A minibinder against a DjlA N-terminal domain protein

The starting design was a 68-residue minibinder with three helices, modelled against a co-chaperone DjlA N-terminal domain-containing protein from unclassified Flavobacteriales. All structures and binding effects here were computed, and only experiments could confirm them.

Target: MEKQTNLSPLHCIFFIFQSFAYTTDGVLAEEEKKMIGNAMFRWTGSDEKQTRTIIQETLTWGQENIKTIKEQVETMISMIEFLKTQESFDLKKREYFLMDIRNIARSDGKFLDAEKKWHDMMSKQLGVEIKISGETDNAIQESLEKVEKRKIGFRR

Starting design: QDKIDKKFDKLEALLKNGKLRPEDKEEYIKIFKEAYKDFKEYEKKHGKDSKKTEILRFILEQYLPPLQ

Computed backbone of the complex, before any changes:
Amino acid sequence: MEKQTNLSPLHCIFFIFQSFAYTTDGVLAEEEKKMIGNAMFRWTGSDEKQTRTIIQETLTWGQENIKTIKEQVETMISMIEFLKTQESFDLKKREYFLMDIRNIARSDGKFLDAEKKWHDMMSKQLGVEIKISGETDNAIQESLEKVEKRKIGFRR
Amino acid sequence: QDKIDKKFDKLEALLKNGKLRPEDKEEYIKIFKEAYKDFKEYEKKHGKDSKKTEILRFILEQYLPPLQ
Repeated sequence: MEKQTNLSPLHCIFFIFQSFAYTTDGVLAEEEKKMIGNAMFRWTGSDEKQTRTIIQETLTWGQENIKTIKEQVETMISMIEFLKTQESFDLKKREYFLMDIRNIARSDGKFLDAEKKWHDMMSKQLGVEIKISGETDNAIQESLEKVEKRKIGFRR
Repeated sequence: QDKIDKKFDKLEALLKNGKLRPEDKEEYIKIFKEAYKDFKEYEKKHGKDSKKTEILRFILEQYLPPLQ
């Protein structure tokens, strides 16, 4: 549970929120930052000092420990598994957590396909079984075909 | 799985601050296709709905955006 930076369930919640928002557009918009901060304020029980401490410690930890896309995904999943071991992170809390994910994603009035895929993956890992993305077993193949058509180019 | 992880390492090595240089695009696509082939073999052996299969698919999907 505790790591060298004293990472807690709250650190894990923030890491996932921030990782979700950062990954979907590569830049963290001010509206997303505000939504994440507000969510963390609620999760800490309206404790402003704890909220700031959690955010600062988690950002520092992430900068030191997460270097690759694979590491980011694996760490997020590992943190979800850790959260599932916490008695206080029951089904109701998992639903609230996913609601916060959706609210962060919609902060600018749009819900991107990449954000929906992230949400669905987390929902499945948490056992909540909410799916909001278009279902396709061929998403990777379709993306590769689009890239190949663009690379070959009818302009070659 | 070890083959797939090595492919992820190769893909990551081509990224500079999460971005793919145009000159590396062809090599990135080649490695990605090899990773996808290895993934499909894993999927066939271990089942489409196994947890590890789903995680590998998701990781592989996260290596697509740099091609855009």

The binder's third helix made most of the contacts, setting I55, F58, I59, Q62 and Y63 against a largely hydrophobic target surface formed by I69, V73, I77, W118 and M121. Its first helix met the target's T68 to K70, while its second lay against the target's I140 to E148.

Round 1 tried I55T+E61M, which ranked far lower than the start. The binder's I55 had rested on the target's I77, which the smaller, polar threonine only grazed. Methionine 61 left the target's I140 for A114, K117 and W118 as the pose shifted. Thinner hydrophobic packing at 55 may have contributed, and neither change was kept.

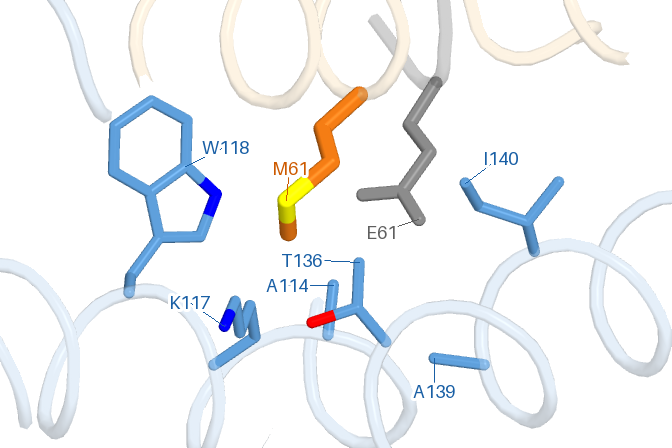
E61M near the target's A114, K117, W118 and I140, with the old side chain gray, the new one orange and target residues blue. Dashes in these pictures mark polar contacts in a single prediction; the text goes by what most predictions agree on, which may be fewer bonds.

In round 2, E12Q+P65Q was expected to enhance affinity and became the current lead. Glutamine 12 shed a charge while preserving glutamate's contact with the target's T68 and hydrogen bond to the I69 backbone. Position 65 had no stable contact before or after. The binder's second helix gained some packing, but the contacts offered no clear explanation.

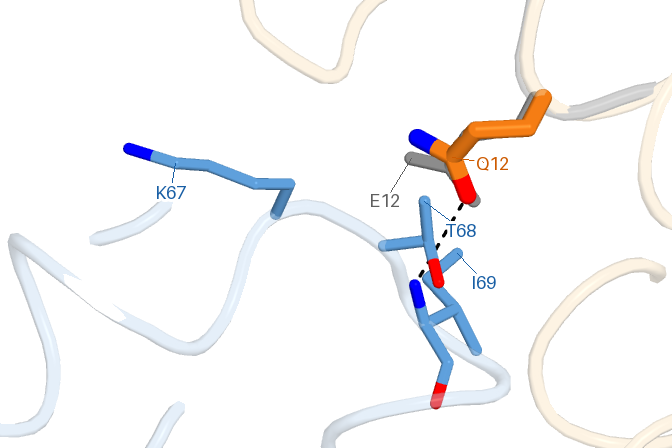
E12Q beside the target's K67, T68 and I69.

Round 3 brought K33D+F58Y+L67I, computed to be highly unfavorable. Aspartate 33 gave up lysine's salt bridge to the target's E148, a partner of the same charge as itself. Tyrosine 58 kept most of phenylalanine's neighbors but lost the target's K117, and isoleucine 67 came away from the target's V147. Any of these losses could have mattered.

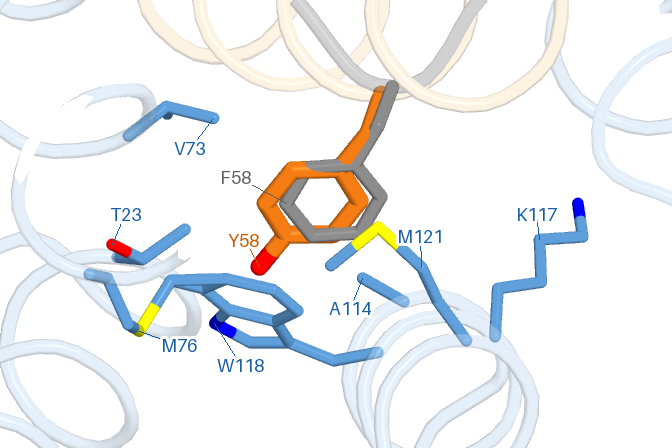
F58Y among the target's V73, K117, W118 and M121.

F8Y+D49R, in round 4, was predicted to be very harmful. The binder's F8 had leaned on the target's K70, and its loop residue D49 had lain at the fringe of the target's K124, where arginine might be repelled. No reliable pose emerged to check that idea.

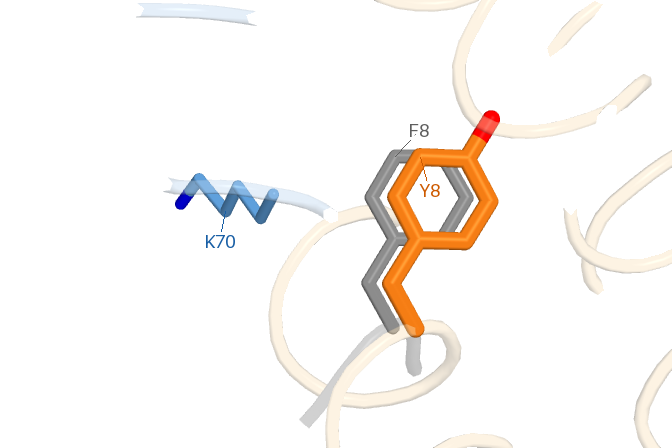
F8Y next to the target's K70.

Round 5 combined Y36E+K52R+Q62A, which outperformed the current lead in silico and replaced it. Glutamate 36 gave up tyrosine's packing on the target's I140 and Q141. Arginine 52 formed a salt bridge with the target's E74, where lysine had found no lasting partner. At 62, in the third helix, glutamine had met the target's I69 and W118, whereas alanine touched T23. The pose shifted, perhaps because a smaller side chain let the helix settle differently. In this design, the binder's Q65 lay against the target's T23 to G26.

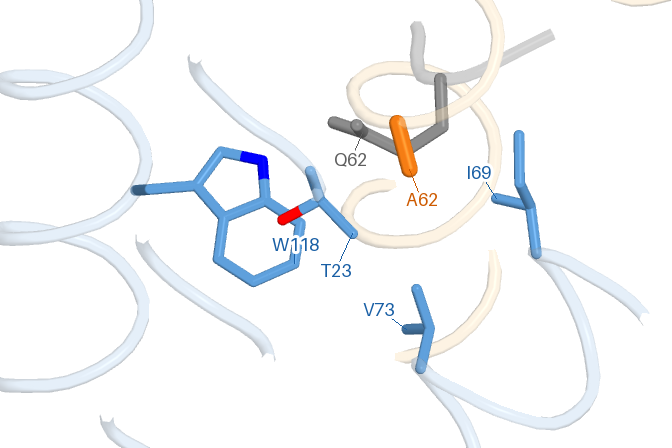
Q62A amid the target's T23, I69, V73 and W118.

In round 6, K51N+Y63W ranked far lower. Asparagine 51 lost lysine's faint contact with the target's E81. The binder's Y63 had covered the target's I69 and K70 and hydrogen-bonded to the K70 backbone. Tryptophan, lacking the hydroxyl, retained only I69. The binder's Q65 also lost its hydrogen bond to the target's D25 backbone, so two polar anchors disappeared together.

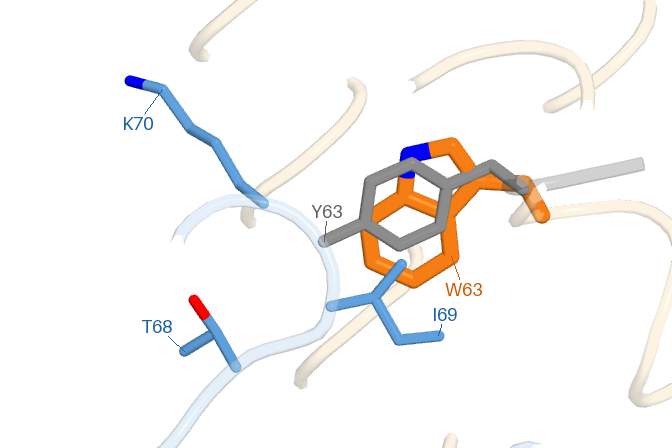
Y63W by the target's T68, I69 and K70.

Round 7 tested Q12D+Q65L, which was expected to reduce affinity sharply. The shorter aspartate 12 still touched the target's T68 but no longer bonded to the I69 backbone. Leucine 65, whose side chain cannot form hydrogen bonds, left the target's T23 to G26 and merely skimmed the region around A114. The pose moved, plausibly because both anchors were gone.

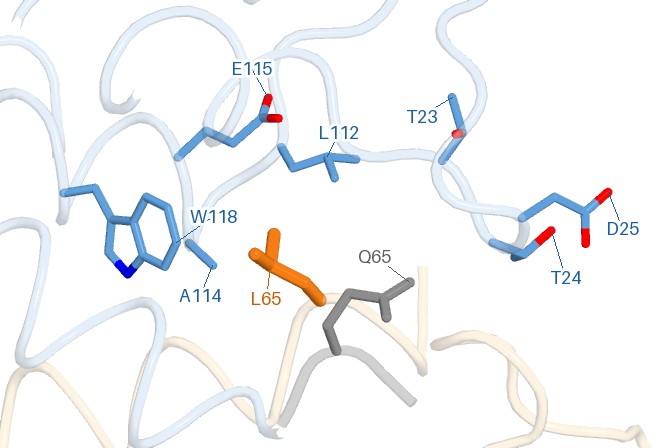
Q65L with the target's T23 to D25, A114 and W118.

E61M+L64G, in round 8, was computed to be favorable and became the current lead. Glutamate 61 had formed a salt bridge with the target's K117 and touched W118 and M121. Methionine instead rested on A114 and K117, whose long aliphatic stem can suit a nonpolar partner, and the binder's F58 also picked up K117. Neither residue at 64 held a stable contact. E61M had fared badly in round 1, but with another partner change and in an earlier pose, so its own contribution remained uncertain.

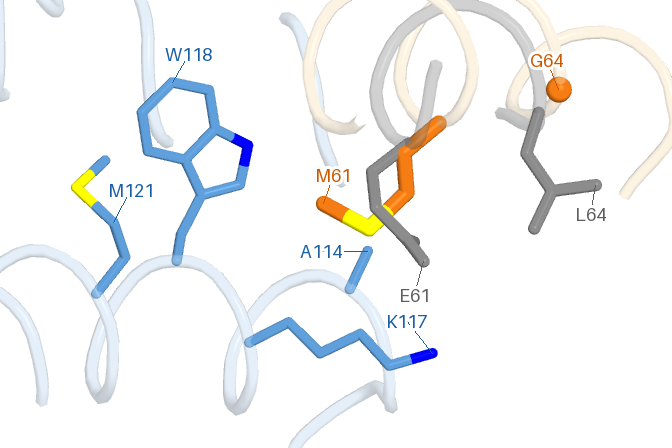
E61M+L64G, shown with the target's A114, K117, W118 and M121.

Round 9 introduced F58W+Y63L, which underperformed in silico. Tryptophan 58 spread over more of the target's hydrophobic surface, including V73, M76, I77 and M122. Leucine 63 kept the target's I69 but lost K70 and the backbone hydrogen bond, and the salt bridge from the binder's K51 to the target's E81 broke. The broader packing apparently did not compensate.

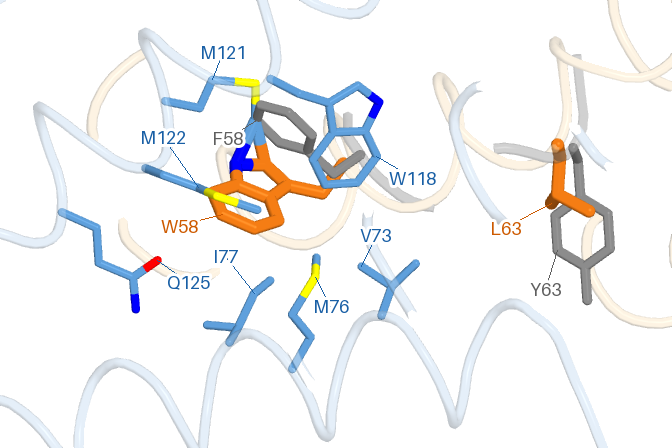
F58W+Y63L, shown with the target's V73, M76, I77, W118 and M121.

In round 10, D5E+A62P was predicted to be harmful. Aspartate 5, in the first helix, had paired with the target's K70. The longer glutamate touched K70 without a salt bridge and approached the like-charged E74. Proline 62 made firmer contact with the target's T23 and I69 than alanine had, but proline can distort a helix, and the neighboring binder residue Y63 lost its packing on K70.

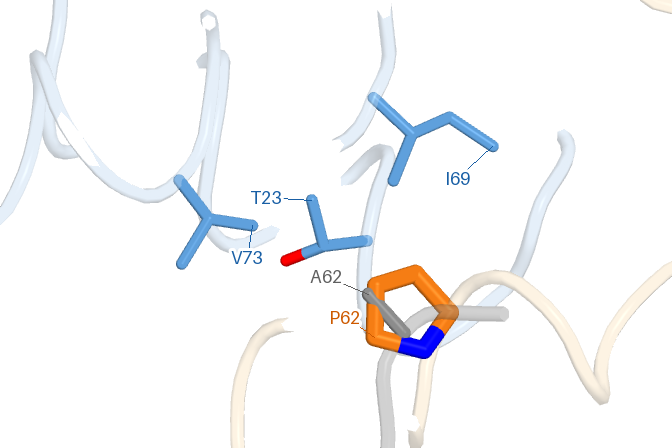
A62P near the target's T23, I69 and V73.

E54L+Y63L+Q65L followed in round 11 and ranked far lower. Leucine 54 lay on the target's M121, just as glutamate had. The other two leucines forfeited the hydrogen bonds to the target's K70 and D25 backbones, along with much of the surrounding packing, which seemed the likelier cause.

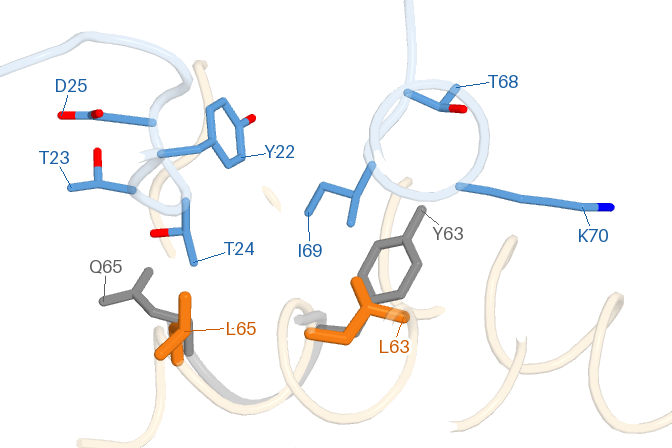
Q65L+Y63L beside the target's T23 to D25 and T68 to K70.

Round 12 paired Q12K+D49N, which was computed to be strongly unfavorable. The changes replaced the binder's hydrogen-bonding partner for the target's I69 with a positive side chain and removed a negative charge near the target's K124. The complex could not be placed with confidence, leaving the cause unresolved.

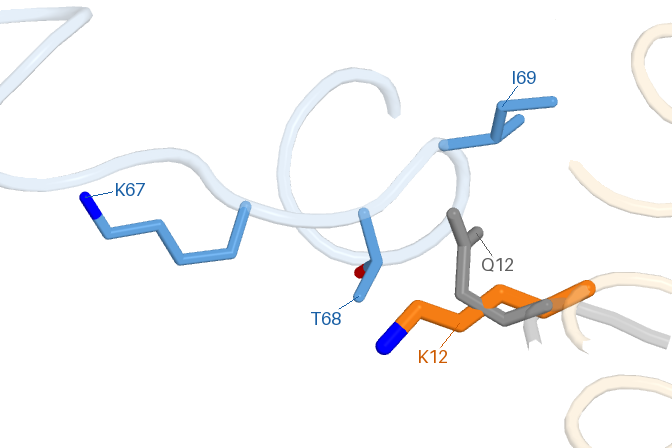
Q12K alongside the target's K67, T68 and I69.

In round 13, E54L+M61F underperformed by a wide margin in silico. Leucine 54 slipped off the target's M121. Phenylalanine 61 kept methionine's contacts and added the target's W118, but the binder lost its K51 salt bridge and Q65 hydrogen bond. The rigid ring may have nudged the helix out of position.

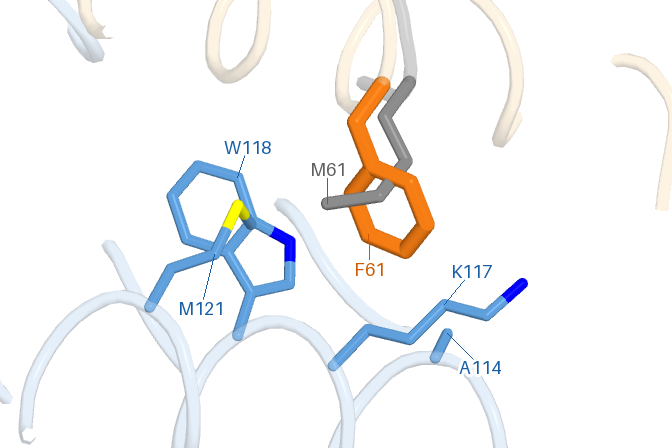
M61F near the target's A114, K117, W118 and M121.

Round 14 tried Q12Y+Q65M, predicted to be severely harmful. Both binder glutamines had been bonded to the target's backbone, at I69 and D25. Tyrosine is much bulkier and methionine lacks the amide, though without a dependable pose these were only possible explanations.

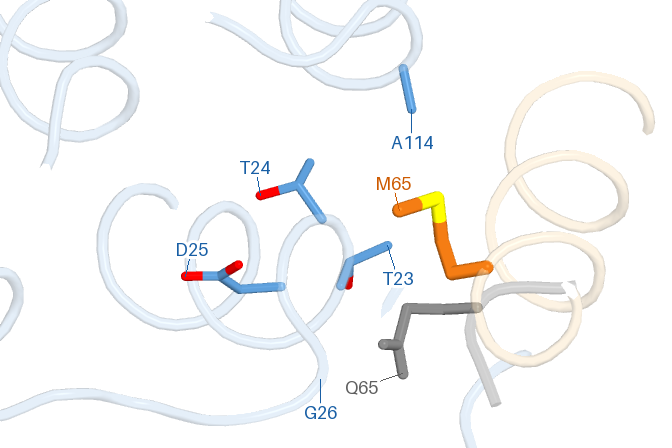
Q65M by the target's T23, T24, D25 and G26.

E54K+Y63R, in round 15, was expected to reduce affinity greatly, and it yielded no trustworthy pose. The binder's E54 had touched the target's M121, and its Y63 had bonded to the target's K70. Positive charges at these positions might be unwelcome near the target's K124 and K70.

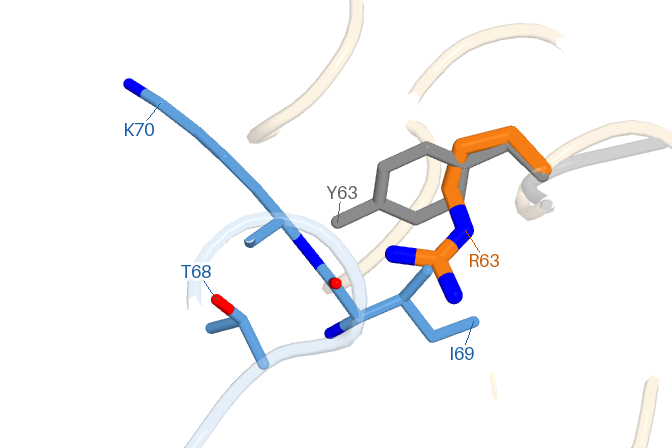
Y63R, overlaid on the earlier design's pose, with the target's T68, I69 and K70.

Round 16 tested E54Q+A62N, which ranked far lower. Glutamine 54 maintained the contact with the target's M121. Asparagine 62 pressed on the target's I69 and V73, which alanine had only brushed, while the binder's M61 lost K117 and its Q65 lost the bond to D25. A larger polar group may have fitted poorly against these nonpolar residues.

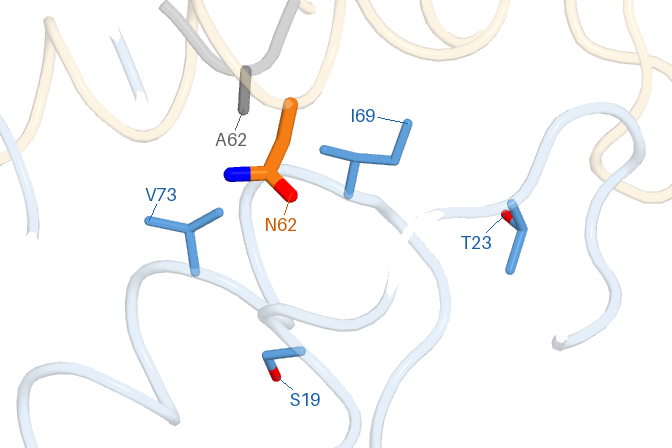
A62N among the target's S19, T23, I69 and V73.

In round 17, Q12L+I55L+Q65I was computed to be highly unfavorable. It replaced both of the binder's anchoring glutamines with nonpolar residues and reshaped the side chain facing the target's I77. No credible pose was found, so the effects could not be separated.

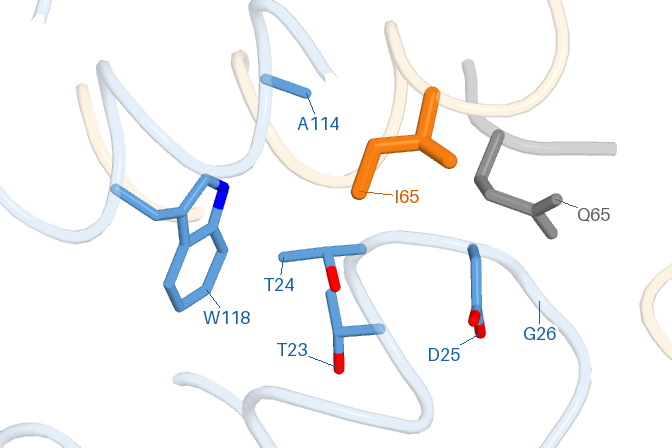
Q65I near the target's T23 to G26, A114 and W118.

The best design overall was the lead from round 8, carrying E12Q+Y36E+K52R+E61M+Q62A+L64G+P65Q. It ranked far higher than the start and had a confidently predicted interface.

Final design: QDKIDKKFDKLQALLKNGKLRPEDKEEYIKIFKEAEKDFKEYEKKHGKDSKRTEILRFILMAYGQPLQ

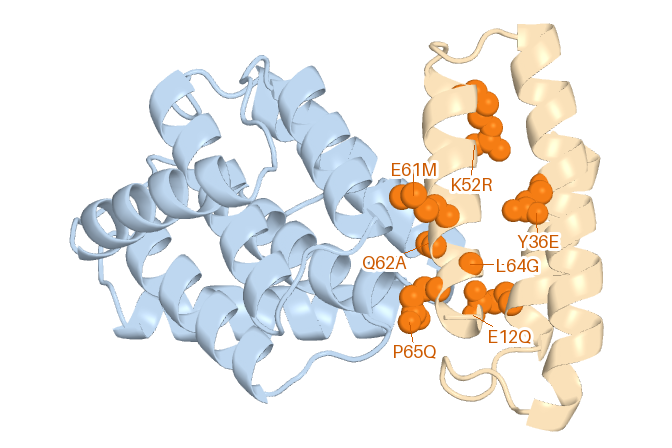
The final complex, with the target pale blue, the binder pale orange and side chains that differ from the start as orange spheres.

Because changes always came in groups, preferences at single positions remained inferences. The predictions favored a hydrophobic face on the binder's third helix, with I55 on the target's I77, F58 on K117, W118 and M121, I59 on K70, V73 and E74, and a flexible M61 on A114 and K117. They also favored a small alanine at binder position 62 and retaining E54 beside the target's M121.

Around that face, the predictions favored three hydrogen bonds to the target's backbone, from the binder's Q12 to I69, Y63 to K70 and Q65 to D25. Salt bridges from the binder's D5 to the target's K70 and from K51 to E81 completed the site. They argued against replacing those three hydrogen-bonding residues, even with larger or more hydrophobic ones, and against adding bulk at binder positions 58, 61 or 62.